User: The target is a leucine-rich repeat domain-containing protein from Bacteroidota, possibly just one domain of it.

Target sequence: MTEQQLKKGYWHVDKESKLPNQVISLVDDYLPAERLRLLITQTHLSPYQQKKNYEHWCEILPSLSEVKTLYLPSKVNQKIFDAVCQMPNLEGLHIKWSGIKKLDSLVNLKKLKHFYLGSSSQVQSIEVFTELSNLESLETENLKLISDFSAIAKLQQLQGLGINGSMWTAQKIDSLEPIRNLKELKYLSLRNSQIKDKSFDPILGLQQLVRFDSSWNYPESEFDKLKTMANLRYGNIQTSGKEIWS

Starting minibinder: MKKIKLKFTIIDENGEEKEVKLIVETDKDEDDVKDFLDADIKEEEPENLSMLSVIFSQDAYEFEAKIKATYEGKVYVFEYDKETGEVKKYEEEN

Modelled complex:
Amino acid sequence: MTEQQLKKGYWHVDKESKLPNQVISLVDDYLPAERLRLLITQTHLSPYQQKKNYEHWCEILPSLSEVKTLYLPSKVNQKIFDAVCQMPNLEGLHIKWSGIKKLDSLVNLKKLKHFYLGSSSQVQSIEVFTELSNLESLETENLKLISDFSAIAKLQQLQGLGINGSMWTAQKIDSLEPIRNLKELKYLSLRNSQIKDKSFDPILGLQQLVRFDSSWNYPESEFDKLKTMANLRYGNIQTSGKEIWS
Amino acid sequence: MKKIKLKFTIIDENGEEKEVKLIVETDKDEDDVKDFLDADIKEEEPENLSMLSVIFSQDAYEFEAKIKATYEGKVYVFEYDKETGEVKKYEEEN
Repeated sequence: MTEQQLKKGYWHVDKESKLPNQVISLVDDYLPAERLRLLITQTHLSPYQQKKNYEHWCEILPSLSEVKTLYLPSKVNQKIFDAVCQMPNLEGLHIKWSGIKKLDSLVNLKKLKHFYLGSSSQVQSIEVFTELSNLESLETENLKLISDFSAIAKLQQLQGLGINGSMWTAQKIDSLEPIRNLKELKYLSLRNSQIKDKSFDPILGLQQLVRFDSSWNYPESEFDKLKTMANLRYGNIQTSGKEIWS
Repeated sequence: MKKIKLKFTIIDENGEEKEVKLIVETDKDEDDVKDFLDADIKEEEPENLSMLSVIFSQDAYEFEAKIKATYEGKVYVFEYDKETGEVKKYEEEN
């Protein structure tokens, strides 16, 4: 991750510097590209036309071998998700929000390095994350049905991690113990989270950590522990939008 | 029709925190409404009523909803019209 990515987050920098200007909605408008932004749902098409178009996208997505980074800025349903997971060369996947229930198809994305799963309150399991050994960044939002994040303990190459809640629902987290040995971690975000044991102890050994985002819903004594971390210099700890570490 | 009551804060053009209160009337799933709105606010980082109005018009259309937004002491209404398929926008009188 670059210094700017550590300061602002991987996907924030990627969107500002590399994101295509145009969102493509119709299959006929597709031009081969390494970076693709698709509006497949939430279109102004008739229900029949939208269904035909999204079915057509699901048919062709597995063949789009040029695409390495995919942005989905509208609702991703299970059928679209499963089709996207058949794309052969994806390295980055950014989902704005979803009604996905099962993430199992992620196992097919053998080259996936960067995954953003925006508000996906219906996801039932993250066990598939144990299979994603090439992940360098993982950000999830509002996994309402998940509180056990043990699956991420196997992601030894992870450099960036976000486990965030929505504006109205705190992300339940049983414990940060799963991150204790993720020694490559440089970026950690826990915005609007609720850690059951309220302990930051697993963070203290993460010697490469540069950015920590959190809200002030934890004891001040836990934040005080982080002041001993030599590389920590960025973060947005408050919902007021002020950065404390920069 | 369900009534979903939501409240959140934006940072305006002057760096000041402003409260937004919403009442969303829809027959659609409450979690979908919340998930979409949360994603839009986080992505767009709206700083004023004009940017908020774009977001609320999208939500009203997507969820075939009537949205009442209270911002800076005024109530703005974004209402899906089933007959035209368009969103009507107006300020409600107090």

Where is the site?

Expert: It lies mostly on target loops carrying Trp97, Met167, Trp168, several serines and several lysines. The binder meets it mainly through its first helix and first strand. All structures and outcomes here are computed by prediction, so real binding may differ.

User: Does the first trial, L6F+D38E, make the binder stickier?

Expert: No, it is predicted to be far less sticky, with no reliable placement. Binder strand residue Leu6 originally rests against target Trp168, while helix residue Asp38 hydrogen-bonds to target Met167's backbone. Both swaps add bulk, which may crowd this patch.

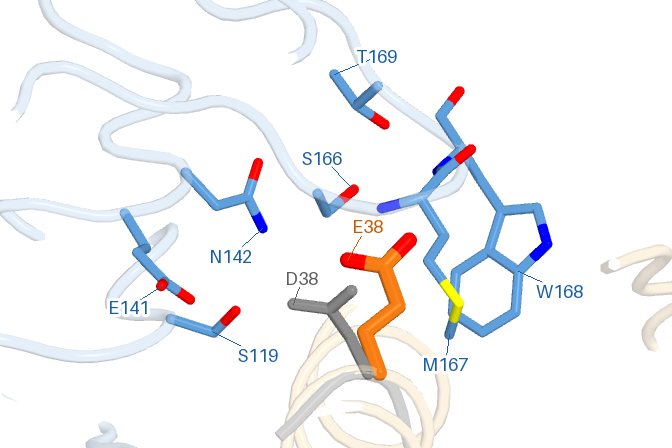
D38E overlaid on the earlier pose near target Glu141, Met167 and Trp168, with the old side chain gray, the new orange and target residues blue. Dashes in these pictures mark polar contacts in a single prediction; the description keeps to bonds found in a majority of the models.

User: Does E17L+D32N make a better binder?

Expert: No, a much worse one in the prediction, without a dependable pose. The binder's Glu17 only grazes the target, but its first-helix Asp32 pairs with target Lys75. Neutral asparagine cannot keep that salt bridge, a plausible cause.

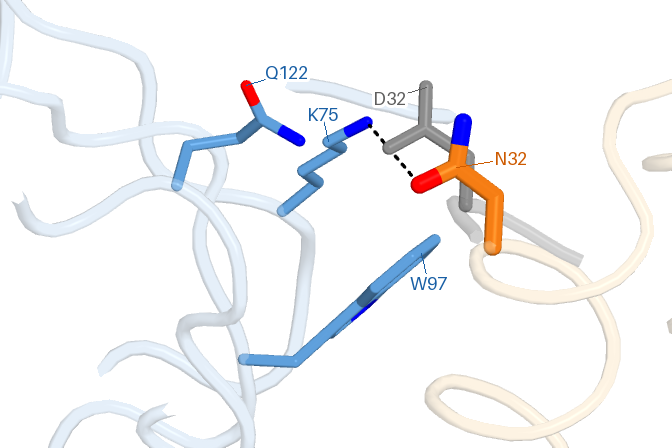
D32N near target Lys75, Trp97 and Gln122.

User: Would D40E hurt the binder's grip?

Expert: No, it should improve it, and this becomes the working design. The longer acid keeps the helix's salt bridge to target Lys96, while binder Asp32 gains a hydrogen bond to target Gln122 and binder Tyr61 leaves target His44. Extra reach may let the helix settle differently.

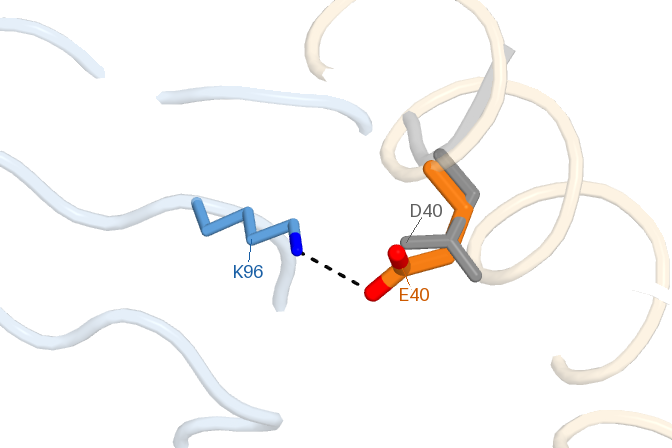
D40E beside target Lys96.

User: Does D32T make it stickier?

Expert: No, predicted binding falls sharply and the pose becomes uncertain. This lone swap removes an aspartate touching target Lys75, Trp97 and Gln122. Threonine is uncharged and less suited to helices, and either could matter.

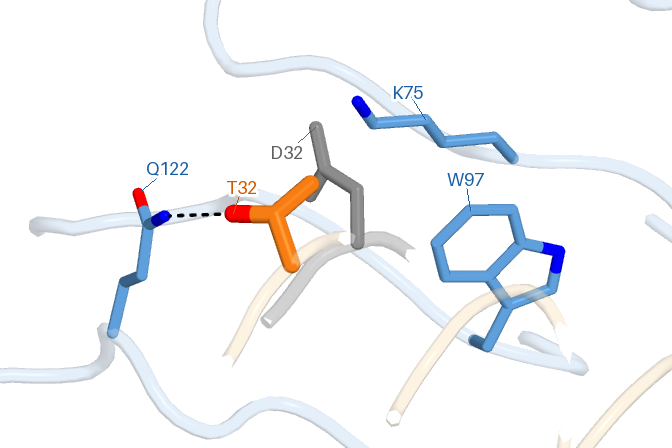
D32T near target Lys75, Trp97 and Gln122.

User: Is D35N+Q58E a better binder?

Expert: Yes, by prediction, and both swaps carry forward. Binder Asn35 matches aspartate's size and retains hydrogen bonds to target Ser119, Ser121 and Asn142. Glu58, in the binder's second helix, newly brushes target His44. Several contacts disappear, including binder Glu40's salt bridge, so the gain has no clear explanation.

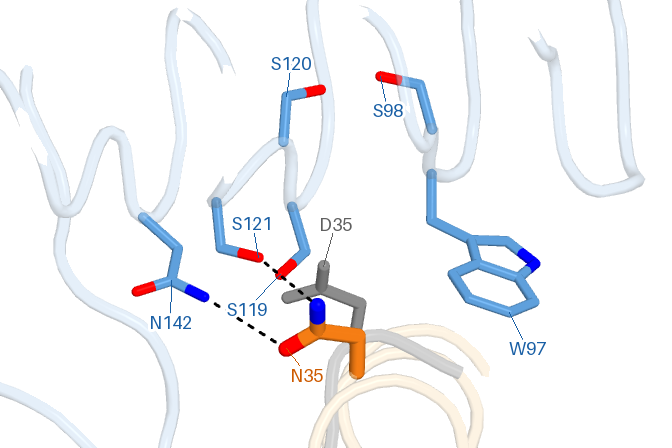
D35N among target Trp97, Ser119, Ser121 and Asn142.

User: Would I41Y+E58T weaken its hold?

Expert: No, binding should hold steady, and the working design stays. Binder Tyr41 lies against target Met167 as isoleucine does, suggesting room for a ring. Binder Thr58 gives up only a faint touch on target His44.

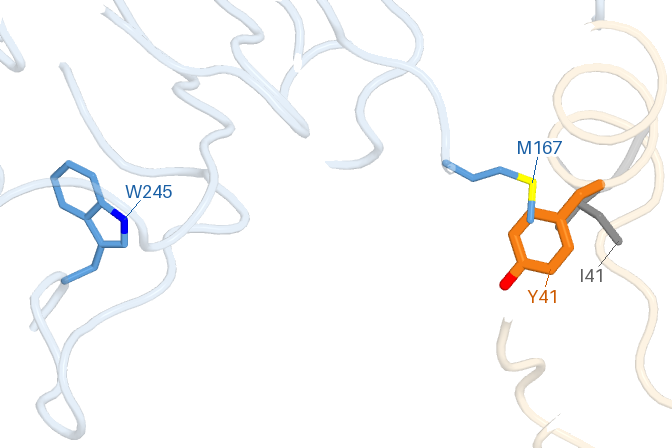
I41Y near target Met167 and Trp245.

User: Is N35Q+E45G stickier?

Expert: No, the model makes it far less sticky, and the pose shifts. Binder Gln35 loses the hydrogen bond to target Asn142 and reaches backbone atoms instead, perhaps being too long. Gly45 also removes a binder loop's salt bridge to target Lys15.

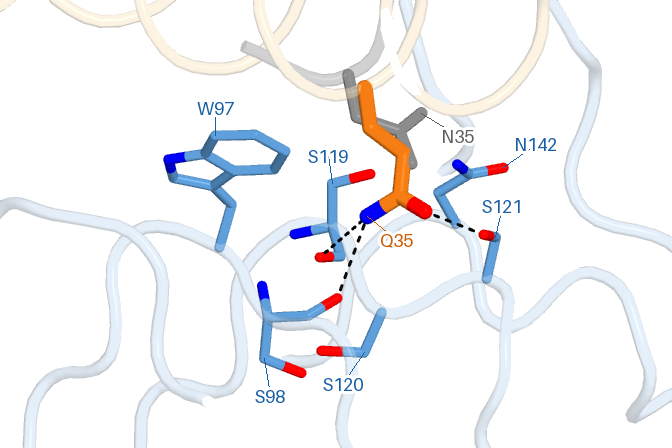
N35Q among target Ser98, Ser119, Ser121 and Asn142.

User: Does F8R+D32V improve the binder?

Expert: No, it is expected to be much worse, with no convincing placement. Arginine puts charge where the binder's Phe8 covers the nonpolar target pair Met167 and Trp168. Valine removes the acid facing target Lys75. Either could be responsible.

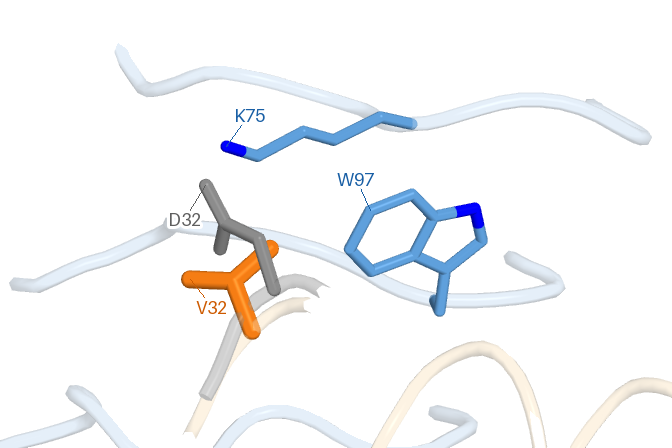
D32V overlaid on the earlier pose near target Lys75 and Trp97.

User: Would T9R+A39W hurt its grip?

Expert: Yes, predicted binding weakens greatly and no firm pose emerges. Binder strand residue Thr9 has no lasting target contact, whereas helix residue Ala39 sits against target Lys96 and Trp97. Tryptophan probably needs more space than that.

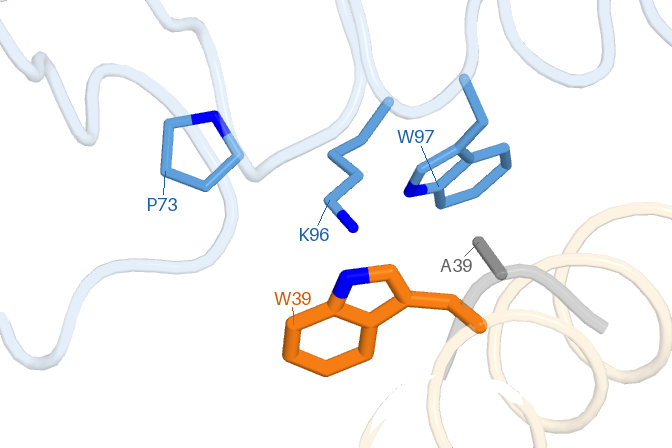
A39W near target Pro73, Lys96 and Trp97.

User: Does F36L+E43R add stickiness?

Expert: No, it is modelled as far less sticky. Binder Leu36 still touches target Gln42 and Trp97, with a smaller side chain. Binder Arg43 trades glutamate's salt bridge with target Lys96 for contacts with target Asp14 and Tyr71, but nears the target's positive Arg37. Repulsion may outweigh those gains.

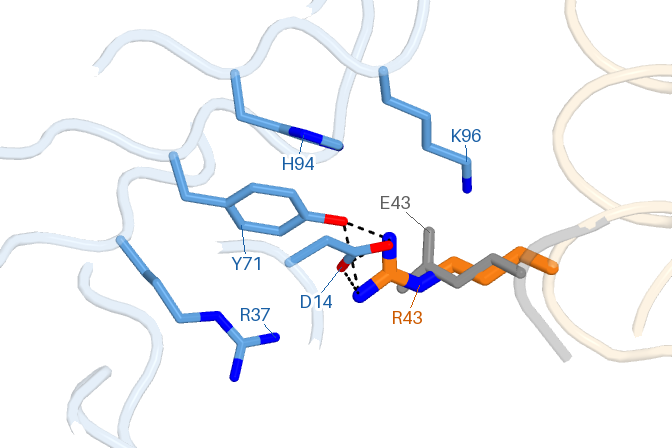
E43R among target Asp14, Arg37, Tyr71 and Lys96.

User: Does K34E+E62Q give a better binder?

Expert: Yes, the prediction improves, making this the working design. Binder Glu34 stays against target Trp168 and adds a salt bridge to target Lys144, where lysine offers only like charge. Second-helix Gln62 adds a hydrogen bond to target Gln42's backbone, and binder Glu40 regains its salt bridge. Either swap could contribute.

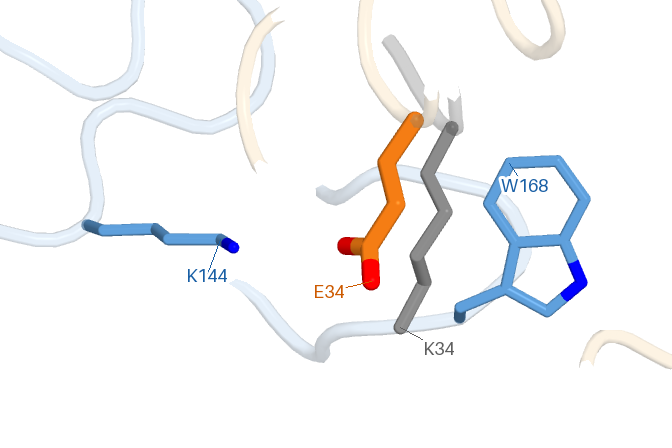
K34E beside target Lys144 and Trp168.

User: Would D31N+F36P loosen its grip?

Expert: Yes, severely in the model, leaving the placement unresolved. Asparagine cancels binder Asp31's charge pairing with target Lys144. Proline removes the binder ring touching target Gln42 and Trp97, and may kink the helix.

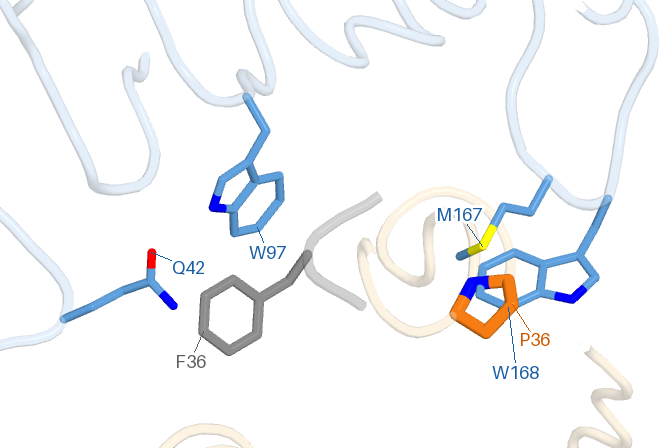
F36P overlaid on the earlier pose near target Gln42 and Trp97.

User: Does N35D+I41L make it stickier?

Expert: Yes, it is predicted to be stickier, and both swaps join the working design. Restored binder Asp35 adds contact with target Ser120 and a hydrogen bond to target Ser121's backbone. Binder Leu41 reaches target Trp168 as well as Met167. Since each direction of the swap at 35 accompanies an improvement, neither residue is clearly superior.

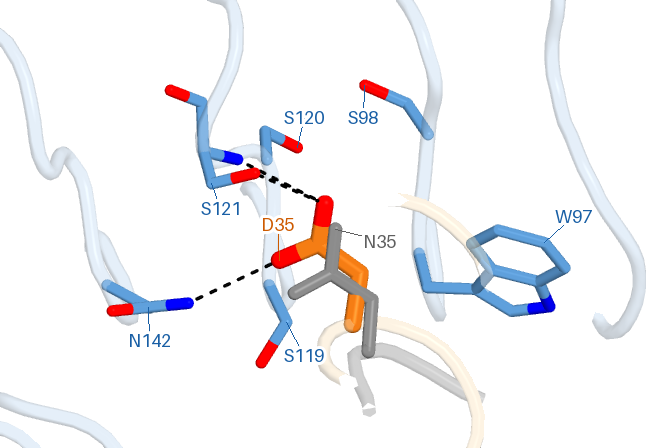
N35D among target Trp97, Ser120, Ser121 and Asn142.

User: Is E34I+E44Y an improvement?

Expert: No, the computed result is far worse, without a trustworthy pose. Isoleucine cannot reproduce binder Glu34's salt bridge to target Lys144 or its hydrogen bond to target Trp168. That seems the likelier cause, since binder Glu44, at the helix's end, makes no consistent contact.

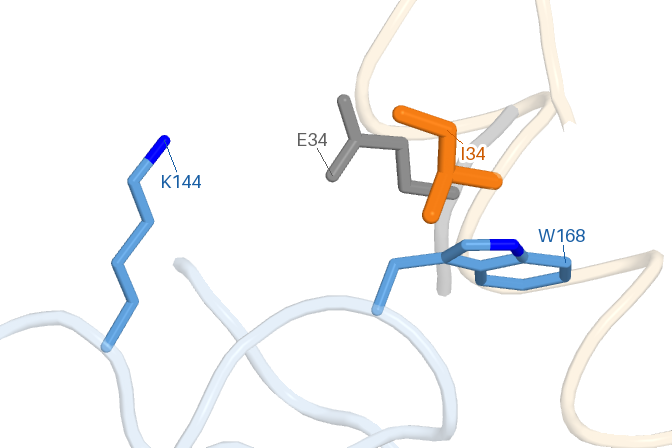
E34I beside target Lys144 and Trp168.

User: Would D35L+A39I hurt binding?

Expert: Yes, it should weaken greatly, and the model finds no clear placement. Leucine's side chain cannot make binder Asp35's hydrogen bonds to target Ser121 and Asn142. Isoleucine may also overfill binder Ala39's spot against target Lys96 and Trp97.

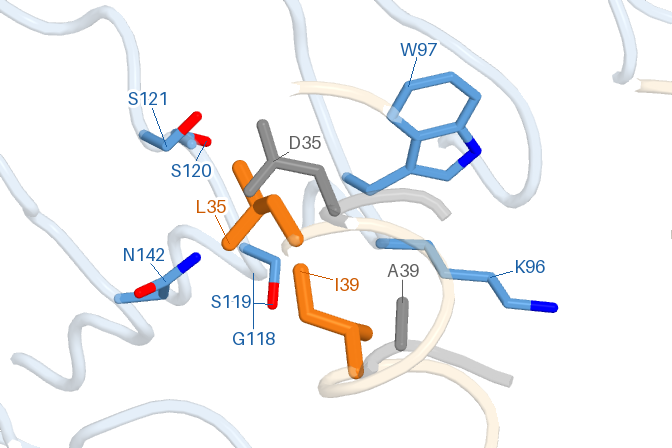
D35L+A39I overlaid on the earlier pose near target Lys96, Trp97, Ser121 and Asn142.

User: Is F36T+L37E any stickier?

Expert: No, expected binding drops steeply, with the pose in doubt. The binder's Phe36 and Leu37 lie against target Trp97 and Trp168 respectively. Polar replacements probably cover those rings poorly.

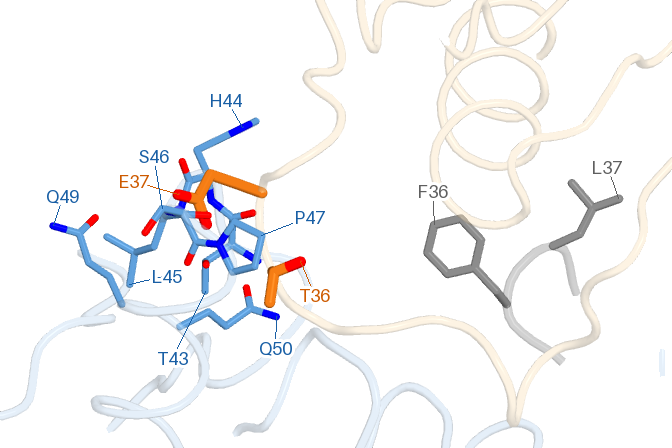
F36T+L37E overlaid on the earlier pose, with target Thr43, His44, Leu45 and Pro47.

User: Does I11F+E40D make a better binder?

Expert: No, it is predicted to be about the same and isn't kept. Phe11, on the binder's first strand, newly touches target Thr239 and Ser240, while binder Asp40 preserves the salt bridge to target Lys96. The new contact might offset the shorter acid, or neither may matter much here.

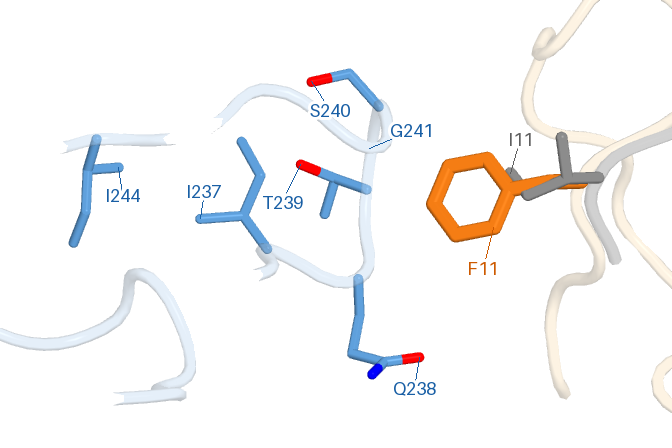
I11F near target Thr239 and Ser240.

User: Which design comes out best overall?

Expert: The one carrying K34E+D40E+I41L+Q58E+E62Q. It is predicted to bind far better than the start, with a confidently modelled interface.

Final sequence: MKKIKLKFTIIDENGEEKEVKLIVETDKDEDDVEDFLDAELKEEEPENLSMLSVIFSEDAYQFEAKIKATYEGKVYVFEYDKETGEVKKYEEEN

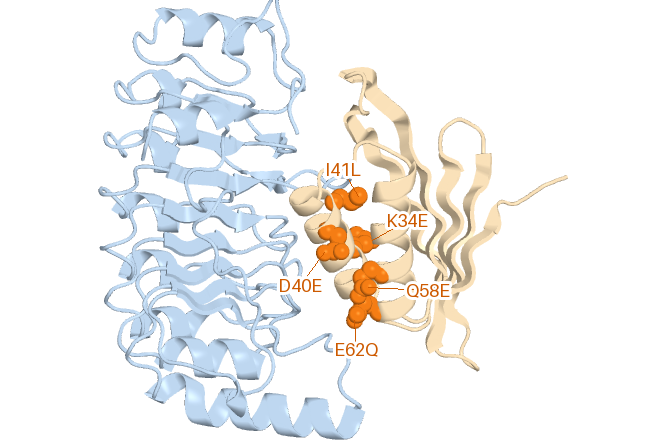
The final complex, with the target pale blue, the binder pale orange and side chains differing from the start as orange spheres.

User: What does this target want from a binder?

Expert: The predictions favor an acidic helix face with nonpolar patches. Binder Asp32 faces target Lys75, Glu34 faces target Lys144, and Glu40 and Glu43 face target Lys96, though aspartate can serve at 40. Binder Lys42 complements target Glu141.

Binder position 35 suits a short hydrogen-bonding residue, aspartate or asparagine, for the target's serine loop and Asn142. Binder Asp38 and Gln62 add hydrogen bonds. Binder Leu6, Phe8, Leu37 and Leu41 cover the target's Met167 and Trp168 patch, while Phe36 and small Ala39 meet target Trp97.

The clearest thing to avoid is replacing binder Asp32. On evidence from paired swaps, the predictions also disfavor bulk at binder position 39, longer or greasy residues at 35, losing the ring at 36 or the acids at 34 and 43, and adding charge at 8 or 37.